Engineer: The target is a hemerythrin-like domain-containing protein from Thermobacillus: MKPHAHGIIDDLNAVLGHPLYPLGDAMQRLQEERSLLMEEWNELAVLSRSILRHRNSRFHEDEIRWLMEKAGDFREDLREHAAWTEKQLGPLLEQALEAAASLLDDLHAAIRLAENRLDRYLAGLANAASEPERGREIPDQLLQAGRAFDALFRLEERLLDDLWERTGSDGTG

The starting nanobody, numbered sequentially along its chain, is: QVQLQESGGGLVQAGGSLRLSCAASGNLSDLRRVGWYRQAPGKEREFVAAIYKSGNARYADSVKGRFTISRDNAKNTVYLQMNSLKPEDTAVYYCASSNYDYWGQGTQVTVSS

Modelled complex:
């Protein structure tokens, strides 16, 4: 996690009431939520692959049920993240960046794709819980969801890097 | 609607333990996720642990195996049991809801070497 990266900018915002102070808070939240979602997805993907490799009836139903619970918690975290980017981050970016509309379109498209792929994976888990042989779809669903989340997390990382560069680079250097 | 209040912080020697409490003024079962965060002097705020309504828990790597988060819906409280404390754990600890709408005021934890 980057340190409080823009001390000069933060100092100016505090003294002058500059609009970049709320943006700094939003950038910190974006970094925190990105990190949480990345860790959740990684744990979910690792667990999902482990269950698929060990198709032992002794642990199959309990592990799938637990996986579905974790995936559900992750789905709700993603929904809240999506809502926040639309309702709070978006307006701040529009005030701070000339190209905000394009960046927001890309971000929301990446989120929608990730939500869609996660929802397919959740449906696959539900199918496999009732009919285990239908678990054959889960590896592809997991792969497609992973690609969508990788794209989302890389986009958010670049957005954070770009914002820090722009807010930090307006000082004397 | 729901307000969160942290308590249980203090001064403790390295290797010691503390239990933090996050008391909810409203119905804790209405909160999907409650998390603990901490901020040390001169550092950005960082995630520590979270507990979901489902009972699932998550931990930052730096605290895994030392900290345990739990919730007691009957007492309307989330707990953070902190064991094997290190000077690096010194920070103000906050609890917050998943949508960041509800934050506590923070409780200071100071771990002396």
């Amino acid at each position: 996690m980057k340190p409080h990266a823009h001390g000069i900018i933060d100092d100016l915002n505090a003294v002058l009431g500059h609009p970049l102070y709320p943006l700094g808070d939003a950038m910190q939240r974006l970094q925190e939520e990105r990190s949480l979602l990345m860790e959740e997805w990684n744990e979910l993907a690792v667990l999902s692959r482990s269950i698929l490799r060990h198709r032992n009836s002794r642990f199959h139903e309990d592990e799938i049920r637990w996986l579905m619970e974790k995936a559900g918690d992750f789905r709700e975290d993603l929904r809240e993240h999506a809502a926040w980017t639309e309702k709070q981050l978006g307006p701040l970016l529009e005030q701070a960046l000339e190209a905000a509309a394009s960046l927001l379109d890309d971000l929301h498209a990446a989120i929608r794709l990730a939500e869609n792929r996660l929802d397919r994976y959740l449906a696959g888990l539900a199918n496999a819980a009732s009919e285990p042989e239908r678990g054959r779809e889960i590896p592809d669903q997991l792969l497609q969801a992973g690609r969508a989340f990788d794209a989302l997390f890389r986009l958010e990382e670049r957005l954070l890097d770009d914002l820090w560069e722009r807010t930090g680079s307006d000082g004397t250097g | 609607q729901v307000q969160l209040q942290e308590s249980g912080g203090g001064l403790v020697q390295a290797g010691g333990s503390l239990r933090l409490s996050c008391a909810a003024s409203g119905n804790l079962s209405d909160l999907r996720r409650v998390g603990w965060y901490r901020q040390a002097p001169g550092k950005e705020r960082e995630f520590v642990a979270a507990i979901y309504k489902s009972g699932n828990a998550r931990y930052a790597d730096s605290v895994k195996g030392r900290f345990t988060i739990s919730r007691d819906n009957a007492k309307n409280t989330v707990y953070l049991q902190m064991n094997s404390l290190k000077p690096e754990d010194t920070a103000v600890y906050y609890c917050a809801s998943s949508n960041y709408d509800y934050w506590g005021q923070g409780t200071q934890v100071t771990v002396s070497s």

Analyst: All structures and binding effects here are computed predictions, not measurements.

Engineer: With the starting nanobody as the reference, what does Y52F/K53D/Y100G do?

Analyst: It ranks worse. The binder's Tyr52 hydrogen-bonds to target Glu40 and Asp77, while its Tyr100 engages target Arg29 and Glu32. Phenylalanine lacks the hydroxyl, and glycine makes no stable contact. The nanobody docks differently, with Phe52 against target Asp161, Trp164 and Glu165, and Asp53 near that glutamate's like charge. No single mutation can be blamed.

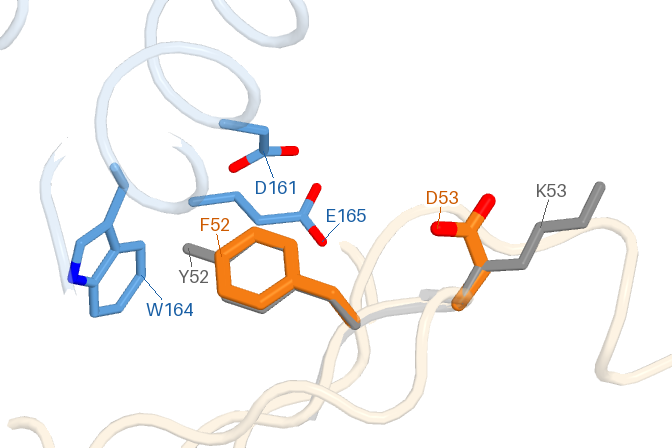
Y52F/K53D near target Asp161, Trp164 and Glu165, with the old binder overlaid on the new pose, old side chains gray, new ones orange and target residues blue. The close-ups each come from a single predicted structure, whose polar contacts are dashed; some don't hold up in repeat predictions, and the text doesn't count them.

Engineer: What about S98H in CDR3?

Analyst: That is a predicted loss. The binder's Ser98 hydrogen-bonds to target Glu80, whereas histidine only rests against it, and the pose shifts. A small hydroxyl probably suits this carboxylate better than a ring does.

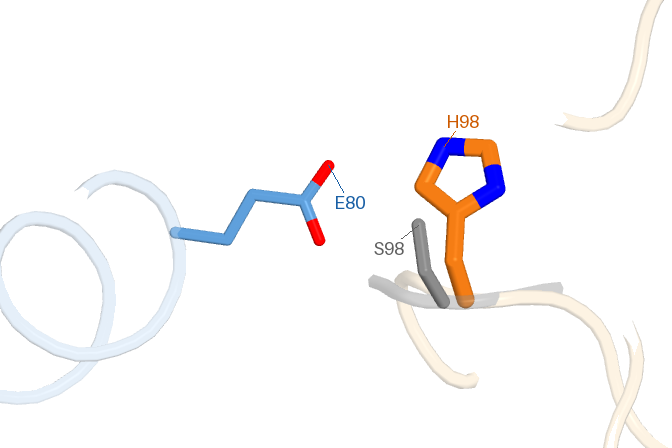
S98H beside target Glu80.

Engineer: How does R33M/Y52D/S54V fare?

Analyst: It ranks far worse, with no reliable docking arrangement. In the reference, binder Arg33 forms a salt bridge with target Asp77, and binder Tyr52 and Ser54 hydrogen-bond to acidic residues. Removing those donors while adding a negative charge plausibly makes a poor match for this patch.

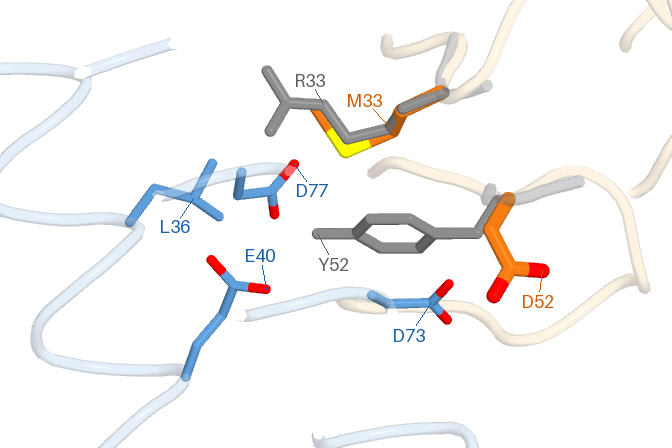
R33M/Y52D overlaid on the reference pose, with target Leu36, Glu40, Asp73 and Asp77.

Engineer: And Y100N, in CDR3?

Analyst: The predicted loss is large. The binder's tyrosine lies against target Arg29 and hydrogen-bonds to target Glu32. Asparagine only grazes that arginine, so although it is polar, it seems too short to do the same work.

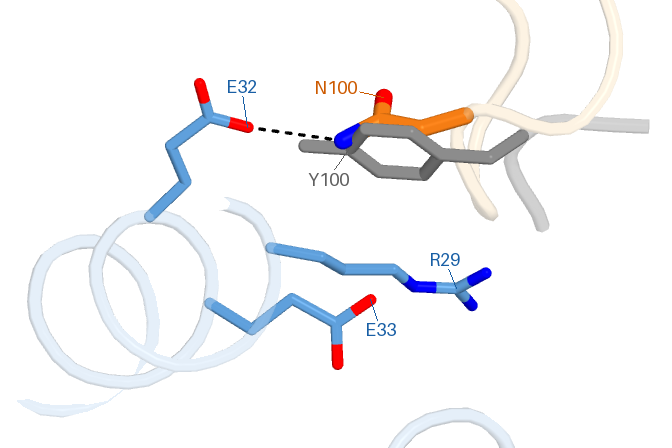
Y100N with target Arg29, Glu32 and Glu33.

Engineer: What happens next door with N99Y?

Analyst: This design ranks far worse and cannot be placed with confidence. The binder's Asn99 hydrogen-bonds to target Arg29 through its backbone, which tyrosine could in principle also do. The contacts therefore leave the loss unexplained, though the added bulk may disturb the loop.

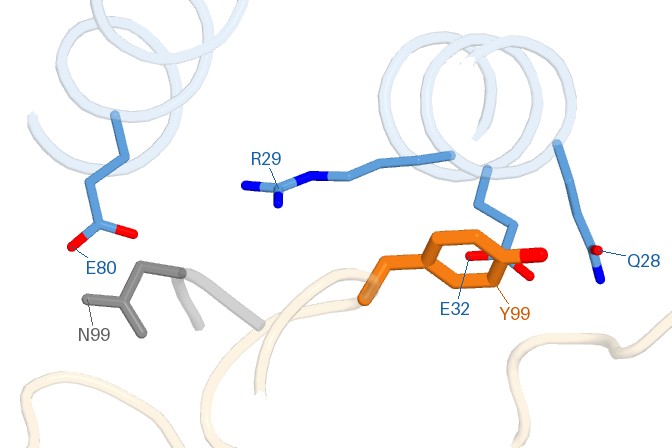
N99Y overlaid on the reference pose, with target Gln28, Arg29, Glu32 and Glu80.

Engineer: In CDR1, what does R32L do?

Analyst: It brings a predicted loss. The binder's Arg32 forms salt bridges with target Asp77 and Glu80. Leucine has no charge to offer them, and in a different pose it sits against target Glu33, Leu36 and Asp77. The arginine probably helps set the nanobody's orientation.

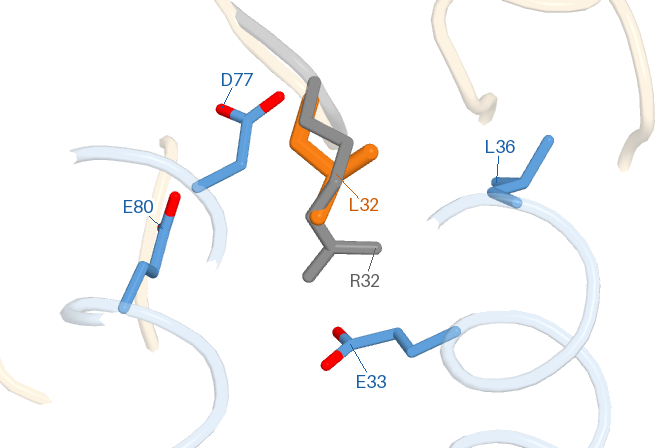
R32L with target Glu33, Leu36, Asp77 and Glu80, the old binder overlaid on the new pose.

Engineer: How about R32K/R33K/S98L?

Analyst: It ranks far worse, and no dependable pose emerges. Lysine keeps the positive charge that pairs with target Asp77 and Glu80, but lacks arginine's broad hydrogen-bonding group. Leucine also removes the binder hydroxyl that meets Glu80, so the lysines cannot be judged separately.

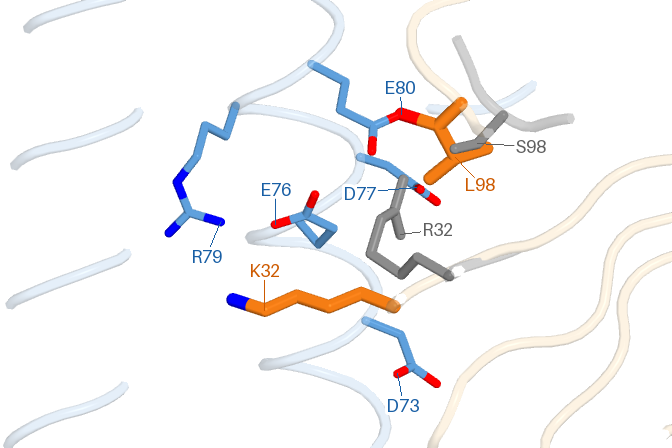
R32K/S98L with target Asp73, Glu76, Asp77, Arg79 and Glu80.

Engineer: What comes of R33K/Y52N/S54G?

Analyst: A large predicted loss, with the docking left uncertain. In the reference, binder Arg33, Tyr52 and Ser54 together cover target Asp73 and Asp77. Each replacement is shorter, so the group may no longer reach those carboxylates.

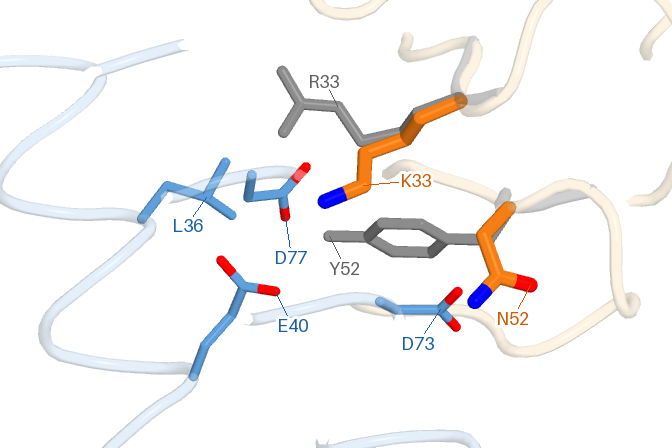
R33K/Y52N overlaid on the reference pose, with target Leu36, Glu40, Asp73 and Asp77.

Engineer: And S54K/N56D/S98H?

Analyst: That combination ranks far worse. Binder Ser54 and Asn56 originally hydrogen-bond to target Asp73. In the shifted pose, the new lysine leans on target Glu69, and the histidine only brushes target Glu80. The new aspartate forms a salt bridge with target Lys70 but sits near Asp73, where repulsion and lost hydrogen bonds may outweigh that pairing.

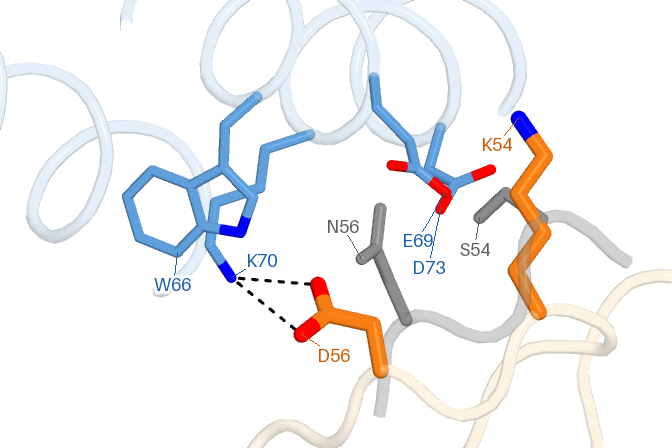
S54K/N56D with target Trp66, Glu69, Lys70 and Asp73.

Engineer: Where does N99R rank?

Analyst: Far worse than the reference. The backbone bond to target Arg29 disappears, and the new arginine hardly reaches target Glu32. As the pose shifts, binder Arg45 and Arg58 lose packing against target Gln28 and Glu39, and binder Ser98 loses its bond to target Glu80. Like tyrosine, arginine may be too large here.

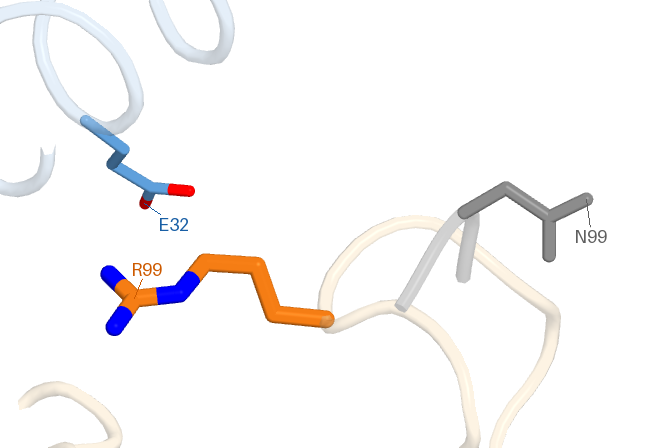
N99R near target Glu32, the old binder overlaid on the new pose.

Engineer: What does Y100Q give?

Analyst: It gives a large predicted loss. Glutamine is longer than asparagine, yet holds no lasting contact with the target. The pose shifts, and target Arg29 trades its bond to the binder's Asn99 backbone for a salt bridge with binder Asp101, apparently a poor substitute for what is lost.

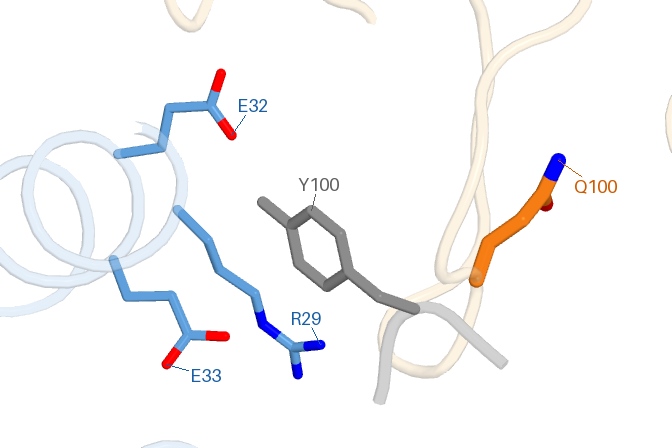
Y100Q with target Arg29, Glu32 and Glu33.

Engineer: What about K53R/N99R/Y100G?

Analyst: It ranks far worse, without a trustworthy pose. The binder's Lys53 has no persistent contact to lose, but the other mutations alter the CDR3 stretch that meets target Arg29 and Glu32. The result is consistent with N99R alone, though the individual shares are unknown.

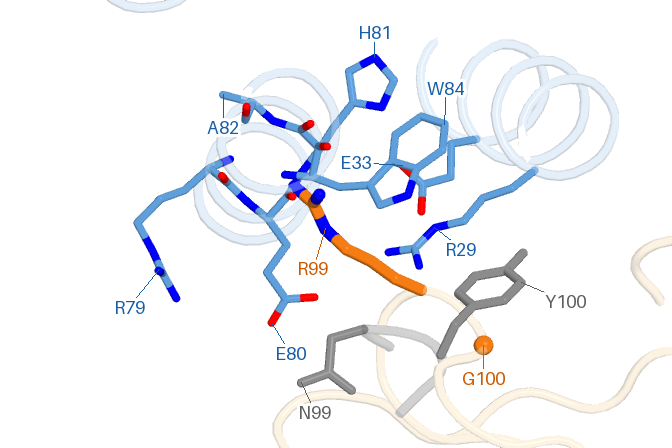
N99R/Y100G overlaid on the reference pose, with target residues including Arg29, Glu33, Glu80 and Trp84.

Engineer: How does Y100R compare?

Analyst: It ranks better and becomes the reference. The tyrosine's hydrogen bond to target Glu32 gives way to a salt bridge, and the new arginine still lies against target Arg29 despite their like charges. The pose shifts, adding a bond from the binder's Asn99 backbone to target Glu80. Reaching Glu32 while packing along Arg29 seems to matter: tyrosine and arginine manage it, whereas glycine, asparagine and glutamine do not.

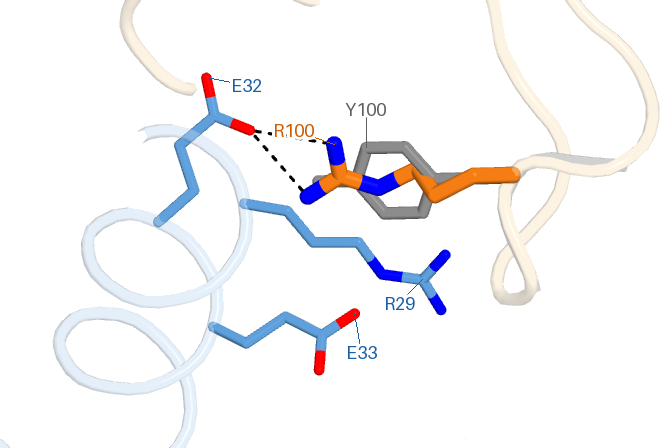
Y100R with target Arg29, Glu32 and Glu33.

Engineer: With Y100R carried forward, what does L31I/A57T/S98G do?

Analyst: The result is a predicted loss. Binder positions 31 and 57 make no steady contact before or after, while glycine gives up the hydrogen bond to target Glu80. Binder Arg32 gains a bond to the target's Asp73 backbone and binder Asn99 settles against Glu80, but binder Arg45 loses its packing with target Gln28. The missing hydroxyl is a plausible cause, though it is not isolated.

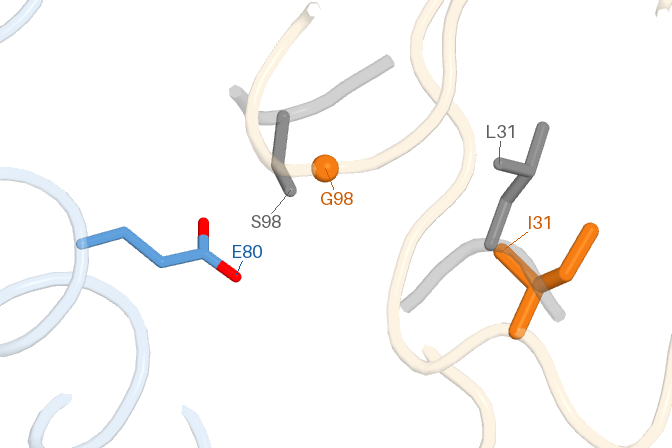
L31I/S98G with target Glu80.

Engineer: And N56L, in CDR2?

Analyst: That ranks far worse, leaving the binder's placement unresolved. Its Asn56 hydrogen-bonds to target Asp73 in the reference. Leucine is similar in size but nonpolar, so it probably deprives that carboxylate of a partner.

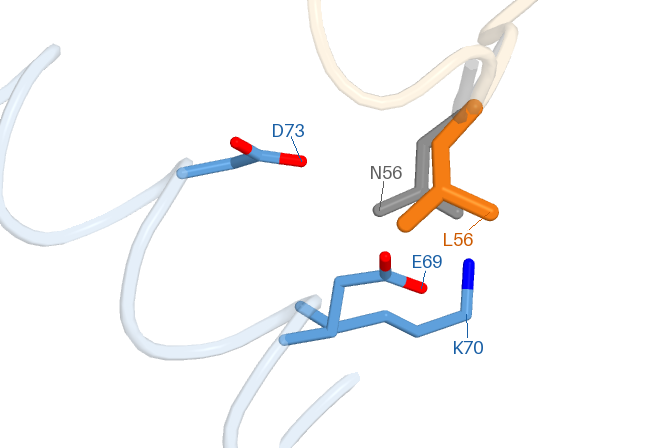
N56L overlaid on the reference pose, with target Glu69, Lys70 and Asp73.

Engineer: What happens with L31I/A57T/R58Y?

Analyst: It is a predicted gain, and all three mutations are kept. The binder's Arg58 forms salt bridges with target Glu39 and Glu43; tyrosine instead lies against target Leu36, Glu40 and Glu43. Binder Thr57 just skims Glu43, and Ile31 still has no stable contact.

The pose shifts, bringing binder Arg33 against target Leu36 and Asp77, and binder Glu44 against target Trp164. Binder Arg32 loses its packing with Asp77, and the bond from the binder's Asn99 backbone to target Glu80 goes. An aromatic ring may suit the nonpolar surface around Leu36, but R58Y never appears alone, so the gain belongs to the combination.

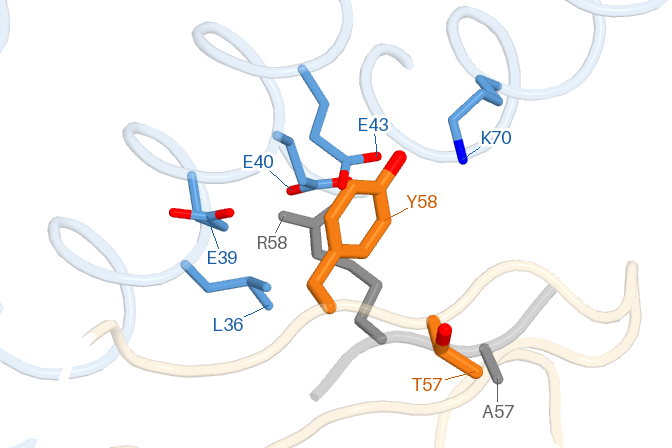
A57T/R58Y with target Leu36, Glu39, Glu40, Glu43 and Lys70.

Engineer: Which design is best overall?

Analyst: L31I/A57T/R58Y/Y100R ranks far better than the start and has a confidently predicted interface. Its sequence is: QVQLQESGGGLVQAGGSLRLSCAASGNLSDIRRVGWYRQAPGKEREFVAAIYKSGNTYYADSVKGRFTISRDNAKNTVYLQMNSLKPEDTAVYYCASSNRDYWGQGTQVTVSS

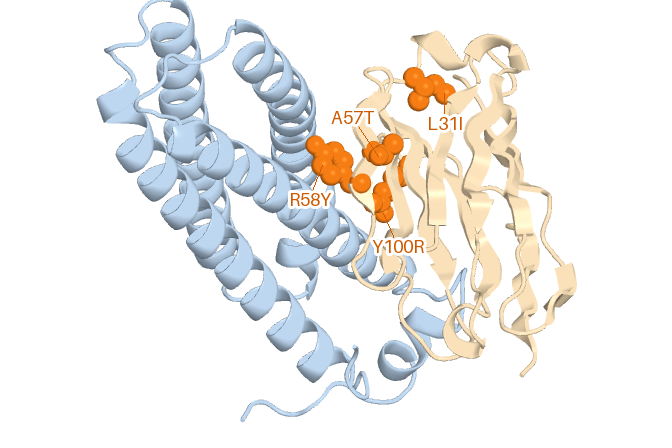
The whole final complex, with the target pale blue, the binder pale orange and the L31I/A57T/R58Y/Y100R side chains as orange spheres.

Engineer: So what does this target want from a binder?

Analyst: The predictions favor well-placed positive charges and hydrogen-bond donors against its largely acidic helices. In CDR1, that means Arg32 and Arg33 facing the target's Asp77 and Glu80 patch. In CDR2, it means Tyr52 bonding to target Glu40 and Asp77, with the small, polar Ser54 and Asn56 meeting target Asp73. Binder Tyr58, accompanied by Ile31 and Thr57, is favored over the surface near target Leu36.

In CDR3, they favor Ser98 for target Glu80, a compact Asn99, and a long, positive Arg100 reaching target Glu32. The framework also takes part in the modelled interface: its Arg45 pairs with target Asp25 and Glu32, its Glu44 meets target Gln31 and Trp164, and its Phe47 covers target Leu36, though no mutation tests these roles.

The predictions disfavor nonpolar replacements for the binder's donors, bulky residues at 98 or 99, and glycine or amides at 100. New acidic side chains in CDR2 also look unfavorable, although they appear only in combinations. Positive charge is not enough by itself: arginine is a predicted gain at 100 and a large predicted loss at 99.